# Editing a nanobody against a mycobacterial MarR family regulator

The nanobody covered a mostly helical surface of a MarR family transcriptional regulatory protein from Mycobacterium. There, a short loop bearing an aspartate led into the start of a helix, and a neighboring helix presented arginines beside a leucine.

Target sequence: MVVAMSGGGSPGKQLADDLRDALVQTSFALMAVLTEVAAEHDLSLTQLRVLGIMRDREPTMGELASYTGLERSTVSGLIERAAARGLVVKTADENDGRAVRVNLTTGARRLERETTKAIEQRIAPMLGRLSTREQQRLAALLSKTLER

Starting nanobody: QVQLVESGGGLVQAGGSLRLSCAASGNIDSFNEYGWYRQTPGSQRELVATIVRNPGKKAGNTNYVDSVKGRFTISGDNAKNTVYLQMSSLKPEDTAVYYCNLFEENVYTFRAYDYWGQGTQVTVSS

Predicted starting complex, target first:
Amino acid sequence: MVVAMSGGGSPGKQLADDLRDALVQTSFALMAVLTEVAAEHDLSLTQLRVLGIMRDREPTMGELASYTGLERSTVSGLIERAAARGLVVKTADENDGRAVRVNLTTGARRLERETTKAIEQRIAPMLGRLSTREQQRLAALLSKTLER
Amino acid sequence: QVQLVESGGGLVQAGGSLRLSCAASGNIDSFNEYGWYRQTPGSQRELVATIVRNPGKKAGNTNYVDSVKGRFTISGDNAKNTVYLQMSSLKPEDTAVYYCNLFEENVYTFRAYDYWGQGTQVTVSS
Repeated sequence: MVVAMSGGGSPGKQLADDLRDALVQTSFALMAVLTEVAAEHDLSLTQLRVLGIMRDREPTMGELASYTGLERSTVSGLIERAAARGLVVKTADENDGRAVRVNLTTGARRLERETTKAIEQRIAPMLGRLSTREQQRLAALLSKTLER
Repeated sequence: QVQLVESGGGLVQAGGSLRLSCAASGNIDSFNEYGWYRQTPGSQRELVATIVRNPGKKAGNTNYVDSVKGRFTISGDNAKNTVYLQMSSLKPEDTAVYYCNLFEENVYTFRAYDYWGQGTQVTVSS
């Protein structure tokens, strides 16, 4: 009688550890890029994020709080300060006069494009280690994990 | 935890000047933005002026609401962790309680906070 022996631990555990570590390390690298770009333009990371959200949207204050996960009072303060900087305008919602919608000014749309380009330039060396096909596959996989 | 202490309020005649100070205590090592706000009884609090502060920079971007442009100046002293509001050509309409605000973002916890002082009264007599 021959006894077959299998060695080692769980194959799924090694893969899960490797994926977790890769995601965490990538997130720190991206956070450093985003923080540097934000600081170069006198923006908080949260303000940079809000510019991106509003690129193709005119959210109410409530929708913006939902998208960001921030408290309404924090969002209200951010928008008030952004308006003082000439980055946003507030308008009454046509369908609910109690609601306020927020839109980017022309200057803020230019700033959003500039910061997007700066981000792209800083991540280009990291992405350049991948072939075009690998980049396409990575984008598809990441979108799938985010349920886009 | 940050504490904000305002000072410099008081009674002044129209056309006069006052300088408000806001001293921040605590550790502020990240992006922050100071604001001066004012409030009269029965009204919502109104933004007056802001100054952005990044660690390592000497000057930050300043912004003002239209009603105070040319009359008020916000400035900061990073060594003293203090911001100032120089108010000139004061009008009776400037009478209010003035509050210092600090917006601070902690990128490691992904949280943002607003800290508020207790306020200082400015009264402009005609």

All structures and outcomes here are a computational model's reading of the interface, with nothing measured at the bench. Numbering runs sequentially along each chain, without an antibody scheme. Every substitution was made in the binder, and each round was compared with the working design, the best up to that point.

## Round 1: glutamate 33 to tryptophan, threonine 50 to tyrosine, valine 52 to serine, lysine 57 to arginine

The predicted effect was negative, and the variant had no reliable placement. Glu33 in CDR1 had formed a salt bridge with target Arg81, which Thr50 in CDR2 also touched. Also in CDR2, Val52 had rested against target Asp42 while Lys57 paired with its charge. The new aromatics may have crowded the target's arginine, though no substitution could be blamed individually.

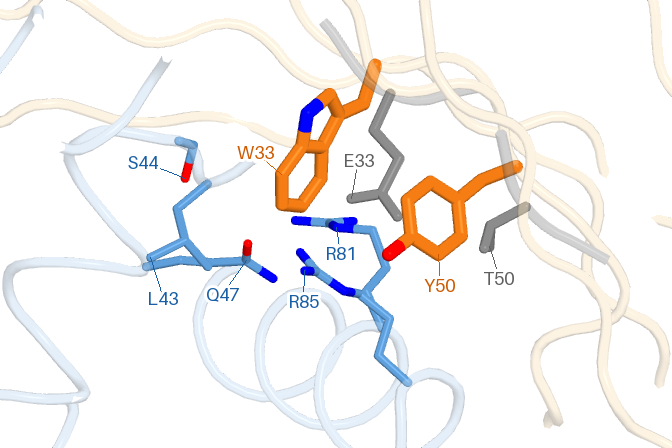
Glutamate 33 to tryptophan and threonine 50 to tyrosine near target Gln47, Arg81 and Arg85, with old side chains gray, new ones orange and target residues blue. In every panel, a dashed line is a polar contact in that particular model; the description keeps to bonds found in a majority of the models.

## Round 2: glutamate 33 to lysine, valine 52 to phenylalanine

This pair underperformed in silico, leaving the docking uncertain. Lysine put a positive charge where Glu33 had attracted target Arg81, so repulsion was plausible. Phenylalanine also needed more room than valine beside target Asp42.

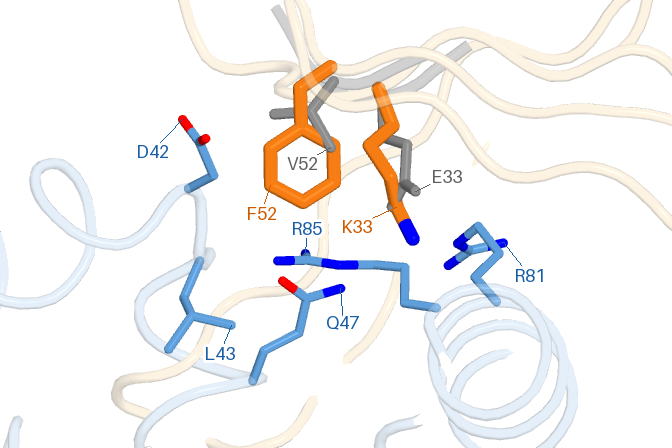
Glutamate 33 to lysine and valine 52 to phenylalanine, overlaid on the earlier pose near target Asp42 and Arg81.

## Round 3: glutamate 33 to aspartate, glutamate 105 to phenylalanine

These substitutions were predicted to weaken binding, and no dependable complex emerged. Glu105 in CDR3 had hydrogen-bonded to the backbone of target Leu45 and Thr46, and to the Thr46 side chain. A carboxylate suits the exposed amide groups at the start of a helix, and phenylalanine cannot replace those bonds. Aspartate kept the charge at binder position 33 but shortened its reach.

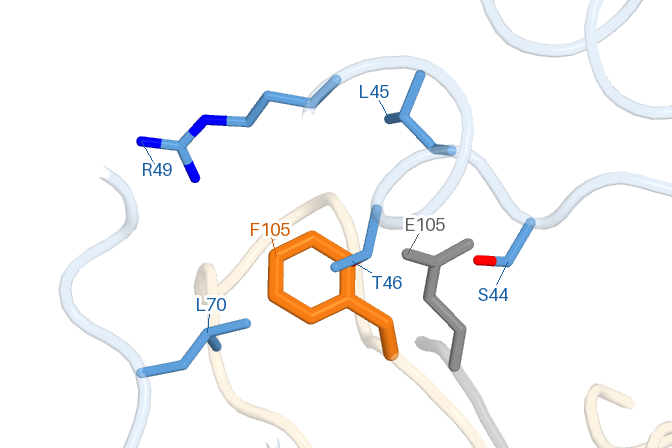
Glutamate 105 to phenylalanine, superposed on the earlier pose beside target Ser44, Leu45 and Thr46.

## Round 4: asparagine 54 to serine, glutamate 105 to isoleucine

The change was predicted to be damaging, with the binder's position unresolved. Asn54 in CDR2 had hydrogen-bonded to target Asp42, which the shorter serine might not reach. Isoleucine offered the target's helix start no hydrogen-bond acceptor.

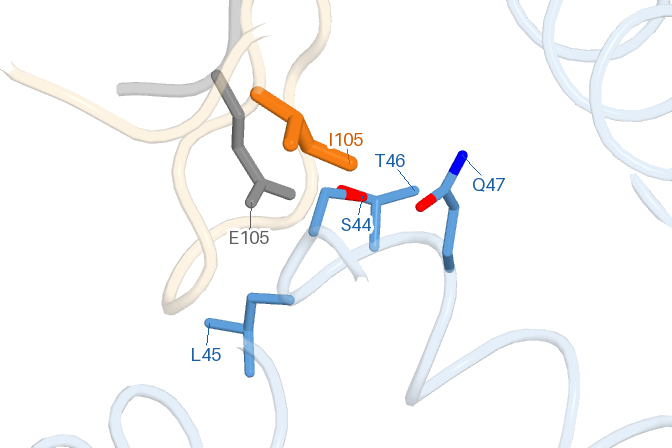
Glutamate 105 to isoleucine, laid over the earlier pose near target Ser44, Leu45 and Thr46.

## Round 5: valine 52 to serine, asparagine 54 to serine, phenylalanine 103 to asparagine, phenylalanine 110 to glutamine

In silico, this variant underperformed the working design and docked ambiguously. In CDR3, Phe103 had lain against target Leu78 and Arg81, and Phe110 against target Met31. Small polar amides probably covered those surfaces poorly, while the serines trimmed the side chains facing target Asp42.

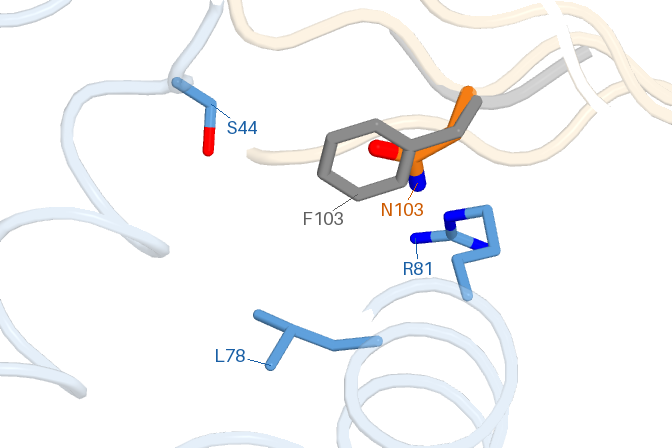
Phenylalanine 103 to asparagine, with target Ser44, Leu78 and Arg81.

## Round 6: glutamate 33 to tryptophan, valine 107 to tyrosine

Predicted binding weakened, and the model settled on no clear arrangement. Tryptophan again removed the acid facing target Arg81. Val107 in CDR3 had made a compact nonpolar contact with target Leu45, where tyrosine may have been too large.

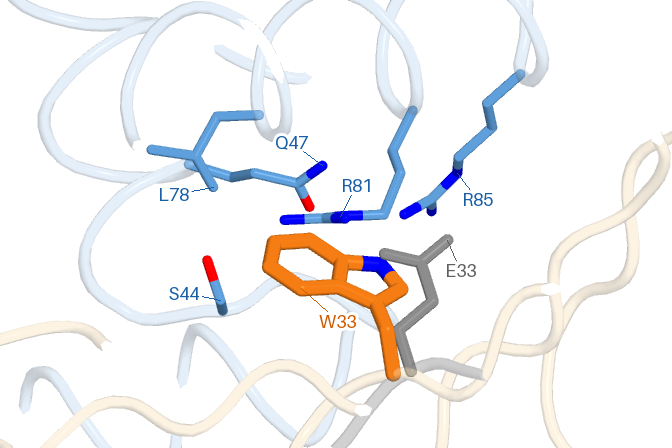
Glutamate 33 to tryptophan near target Gln47, Leu78 and Arg81.

## Round 7: phenylalanine 110 to tryptophan, aspartate 114 to tyrosine

Together these had a negative predicted effect and gave no trustworthy pose. Asp114 in CDR3 had also formed a salt bridge with target Arg81. Tyrosine exchanged that charge for bulk, while tryptophan enlarged the ring against target Met31. Either could have disturbed the loop's fit.

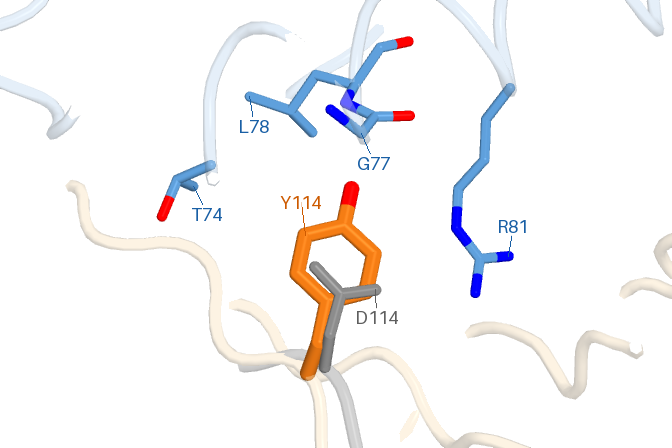
Aspartate 114 to tyrosine beside target Thr74, Gly77 and Arg81.

## Round 8: phenylalanine 103 to isoleucine, aspartate 114 to asparagine

This pair was predicted to be tolerated, ranking about level with the working design, and was not carried forward. Ile103 preserved the packing against target Leu78 and Arg81. Asn114 lost the salt bridge and only grazed target Ser73 and Thr74.

Target Arg81 gained a hydrogen bond from the binder's residue 33 involving backbone, and a contact with framework Leu47. Binder Phe31 moved off target Leu43 and Ser44 and gained Thr35. Neither the ring at 103 nor the charge at 114 appeared essential in this combination.

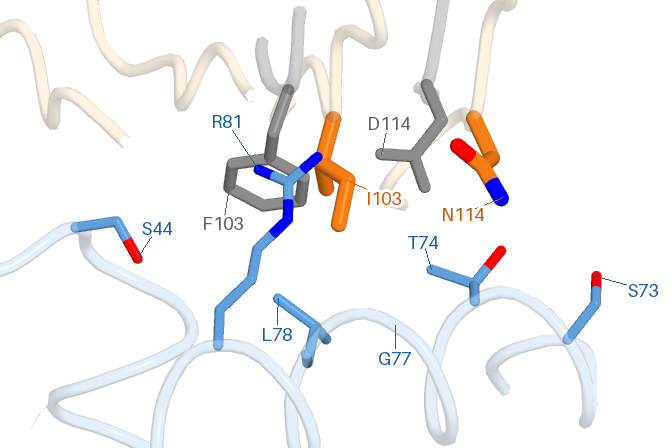
Phenylalanine 103 to isoleucine and aspartate 114 to asparagine, with target Ser73, Thr74, Leu78 and Arg81.

## Round 9: phenylalanine 103 to leucine, phenylalanine 110 to tyrosine

Both together were predicted to be damaging, and the placement became unreliable. Leucine remained hydrophobic, like the isoleucine of the previous round, but branches differently. Tyrosine added a hydroxyl to the ring that had met target Met31. The earlier contacts did not explain why such conservative changes fared poorly.

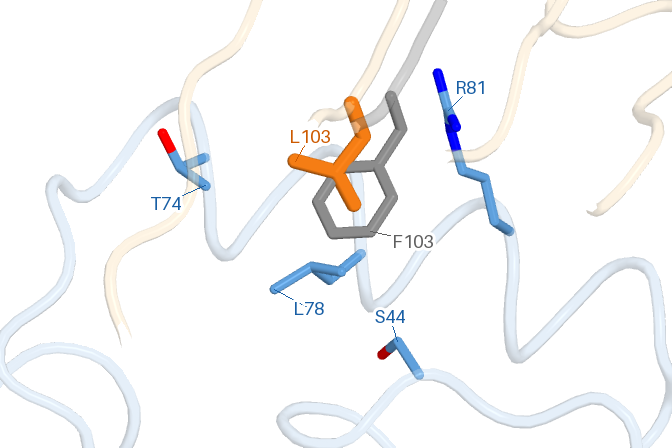
Phenylalanine 103 to leucine among target Thr74, Leu78 and Arg81.

## Round 10: phenylalanine 31 to methionine, phenylalanine 103 to glutamine

The variant underperformed in silico and lacked a well-defined pose. Phe31 in CDR1 had spread across the target's loop at Asp42, Leu43 and Ser44. Flexible methionine may have covered it less well, and glutamine brought a polar group to target Leu78.

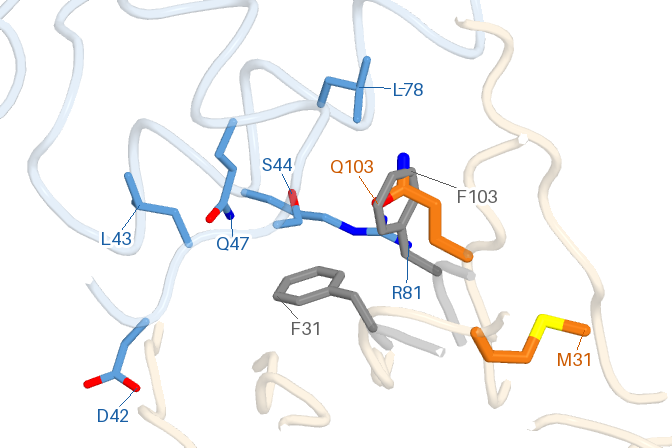
Phenylalanine 31 to methionine and phenylalanine 103 to glutamine near target Asp42, Leu43, Ser44 and Leu78.

## Round 11: valine 52 to isoleucine, glycine 56 to tyrosine

These CDR2 substitutions were predicted to strengthen binding, and the variant became the working design. Ile52 kept valine's contact with target Asp42 using a slightly larger side chain. Gly56 had made no consistent contact, whereas Tyr56 lay against target Ala39, whose small side chain leaves room for a ring. Framework Asn61 also gained a hydrogen bond to target Asp42. The wider coverage plausibly helped, but neither substitution was tested alone.

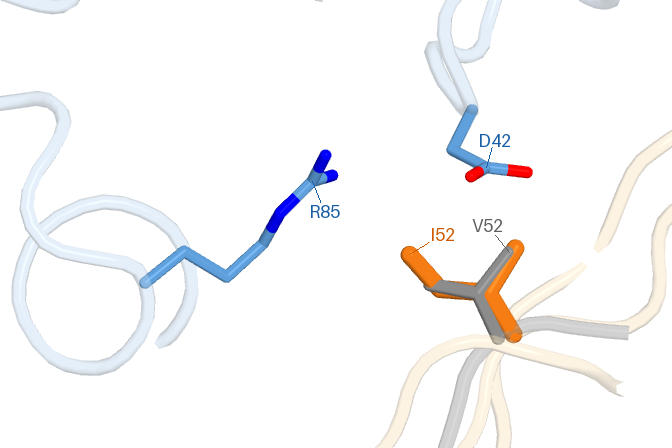
Valine 52 to isoleucine, with target Asp42 and Arg85.

## Round 12: phenylalanine 31 to methionine, phenylalanine 103 to tryptophan

Against the new working design, the predicted effect was strongly negative, with no credible docking. Methionine again took the ring away from the target's Asp42 to Ser44 loop. Tryptophan may have overfilled the space beside target Leu78 and Arg81.

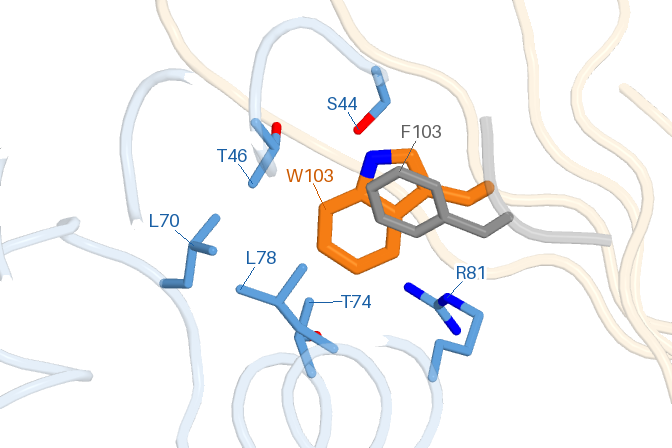
Phenylalanine 103 to tryptophan, surrounded by target Thr46, Thr74, Leu78 and Arg81.

## Round 13: phenylalanine 31 to methionine, glutamate 33 to isoleucine, asparagine 54 to histidine, aspartate 114 to serine

This set was predicted to weaken binding greatly, and the complex was left unresolved. It removed both acids paired with target Arg81, along with the Phe31 ring. Asn54 by now hydrogen-bonded to the backbone of target Ala39 as well as to Asp42, a geometry histidine might not reproduce.

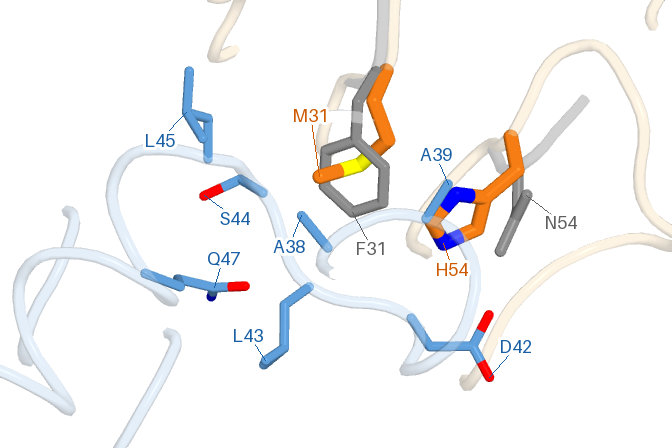
Phenylalanine 31 to methionine and asparagine 54 to histidine near target Ala39, Asp42, Leu43 and Ser44.

## Round 14: glutamate 105 to asparagine, phenylalanine 110 to serine

These were predicted to be severely damaging, and no firm pose remained. Asparagine can hydrogen-bond, but lacks the length and charge that Glu105 had brought to target Leu45 and Thr46. Serine offered little to cover target Met31.

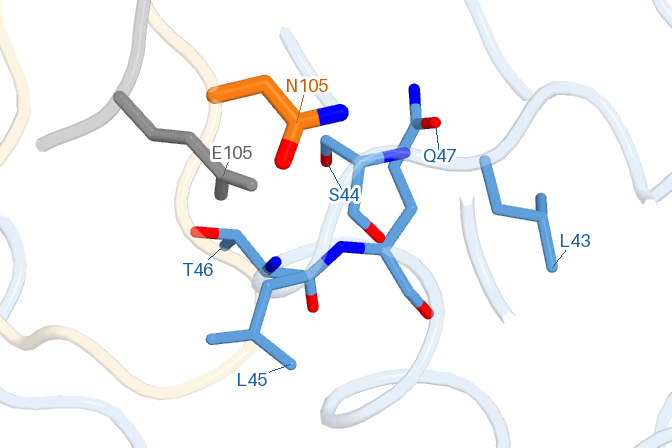
Glutamate 105 to asparagine, placed on the earlier pose beside target Ser44, Leu45 and Thr46.

## Round 15: isoleucine 52 to histidine, asparagine 54 to isoleucine, glutamate 105 to glutamine, aspartate 114 to tyrosine

The combination underperformed by a wide margin in silico, without a convincing placement. Around target Asp42, histidine replaced compact packing and isoleucine removed a hydrogen-bond donor. Glutamine kept the length of Glu105 but not its charge, and tyrosine displaced an acid facing target Arg81. These effects could not be separated.

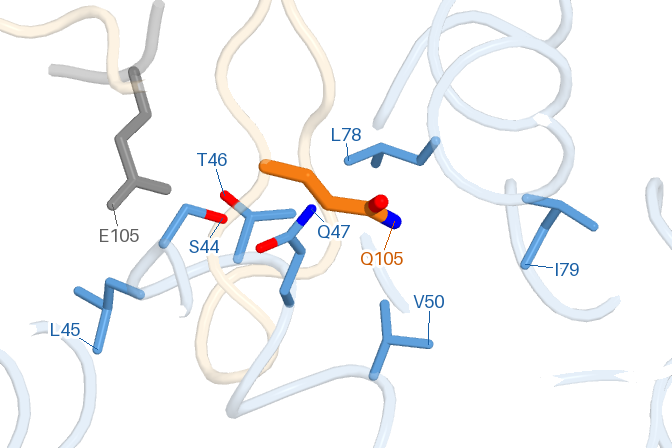
Glutamate 105 to glutamine, overlaid on the earlier pose near target Ser44, Leu45 and Thr46.

## Round 16: phenylalanine 31 to histidine, phenylalanine 103 to leucine

Predicted binding weakened sharply, and the binder's orientation was uncertain. Histidine offered a smaller, more polar ring to the target's Asp42 to Ser44 loop. Leucine was again part of an unfavorable pair, so its own fit against target Leu78 stayed in doubt.

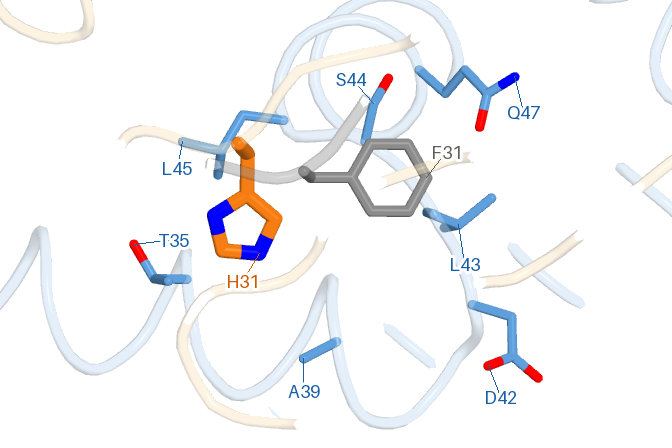
Phenylalanine 31 to histidine near target Asp42, Leu43 and Ser44.

## Round 17: arginine 53 to phenylalanine, glutamate 104 to serine, arginine 111 to alanine, alanine 112 to valine

This set was predicted to be highly advantageous and became the working design. In CDR3, Ala112 had only brushed target Thr46, Leu70 and Thr74, while the larger Val112 made a nonpolar contact with Leu70. Binder Phe103 and Asp114 both left target Arg81 for Thr74, the former packing and the latter hydrogen-bonding. Val107 lost its contact with target Leu45.

Position 53 in CDR2 and positions 104 and 111 in CDR3 had no consistent target contact before or after. Removing their charges may have reshaped the loops, but the contacts alone did not explain so large a gain.

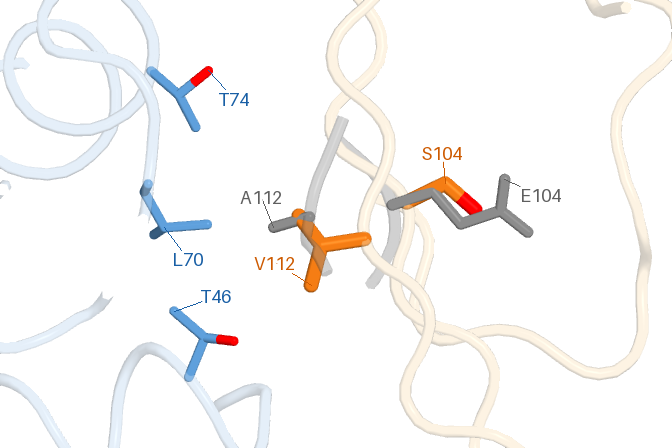
Alanine 112 to valine and glutamate 104 to serine, with target Thr46, Leu70 and Thr74.

## The resulting design

The best design overall carried the substitutions of rounds 11 and 17. It far outperformed the starting nanobody in silico, although its predicted interface was only moderately confident.

Final nanobody: QVQLVESGGGLVQAGGSLRLSCAASGNIDSFNEYGWYRQTPGSQRELVATIIFNPYKKAGNTNYVDSVKGRFTISGDNAKNTVYLQMSSLKPEDTAVYYCNLFSENVYTFAVYDYWGQGTQVTVSS

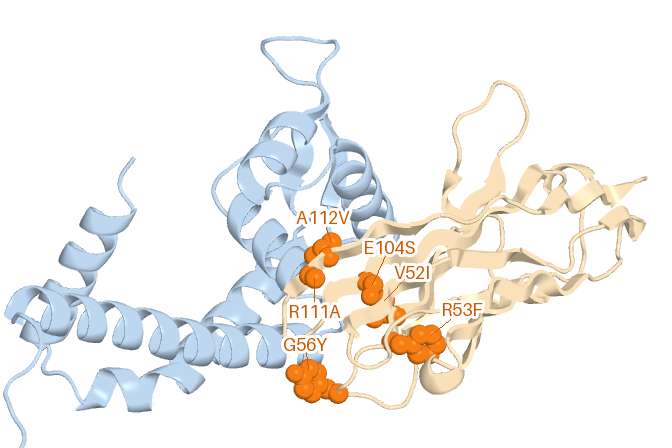
The final complex, with the target pale blue, the binder pale orange and the side chains that differ from the start as orange spheres.

## What the predictions favor on this target

The predictions favored binder glutamates at 33, facing target Arg81, and at 105, capping the helix at target Leu45 and Thr46. Around target Asp42, they favored Phe31 and a compact branched side chain at 52 for packing, Asn54 and Asn61 for hydrogen bonds, and Lys57 for charge pairing. Tyr56 extended that patch to target Ala39.

In CDR3, the preferred design placed hydrophobic side chains against the target's nonpolar surfaces: Phe103 on Leu78, Phe110 on Met31 and Leu45, and Val112 on Leu70. Isoleucine at 103 was tolerated in one pairing, and the salt bridge from Asp114 appeared dispensable.

The predictions argued against replacing Glu33, Glu105, Phe31, Asn54 or Phe110, and against putting polar side chains at 52 or 103. Both gains kept the existing polar residues in contact with the target while adding nonpolar contact at its edges. Since substitutions always came in groups, these preferences remain inferences about individual positions.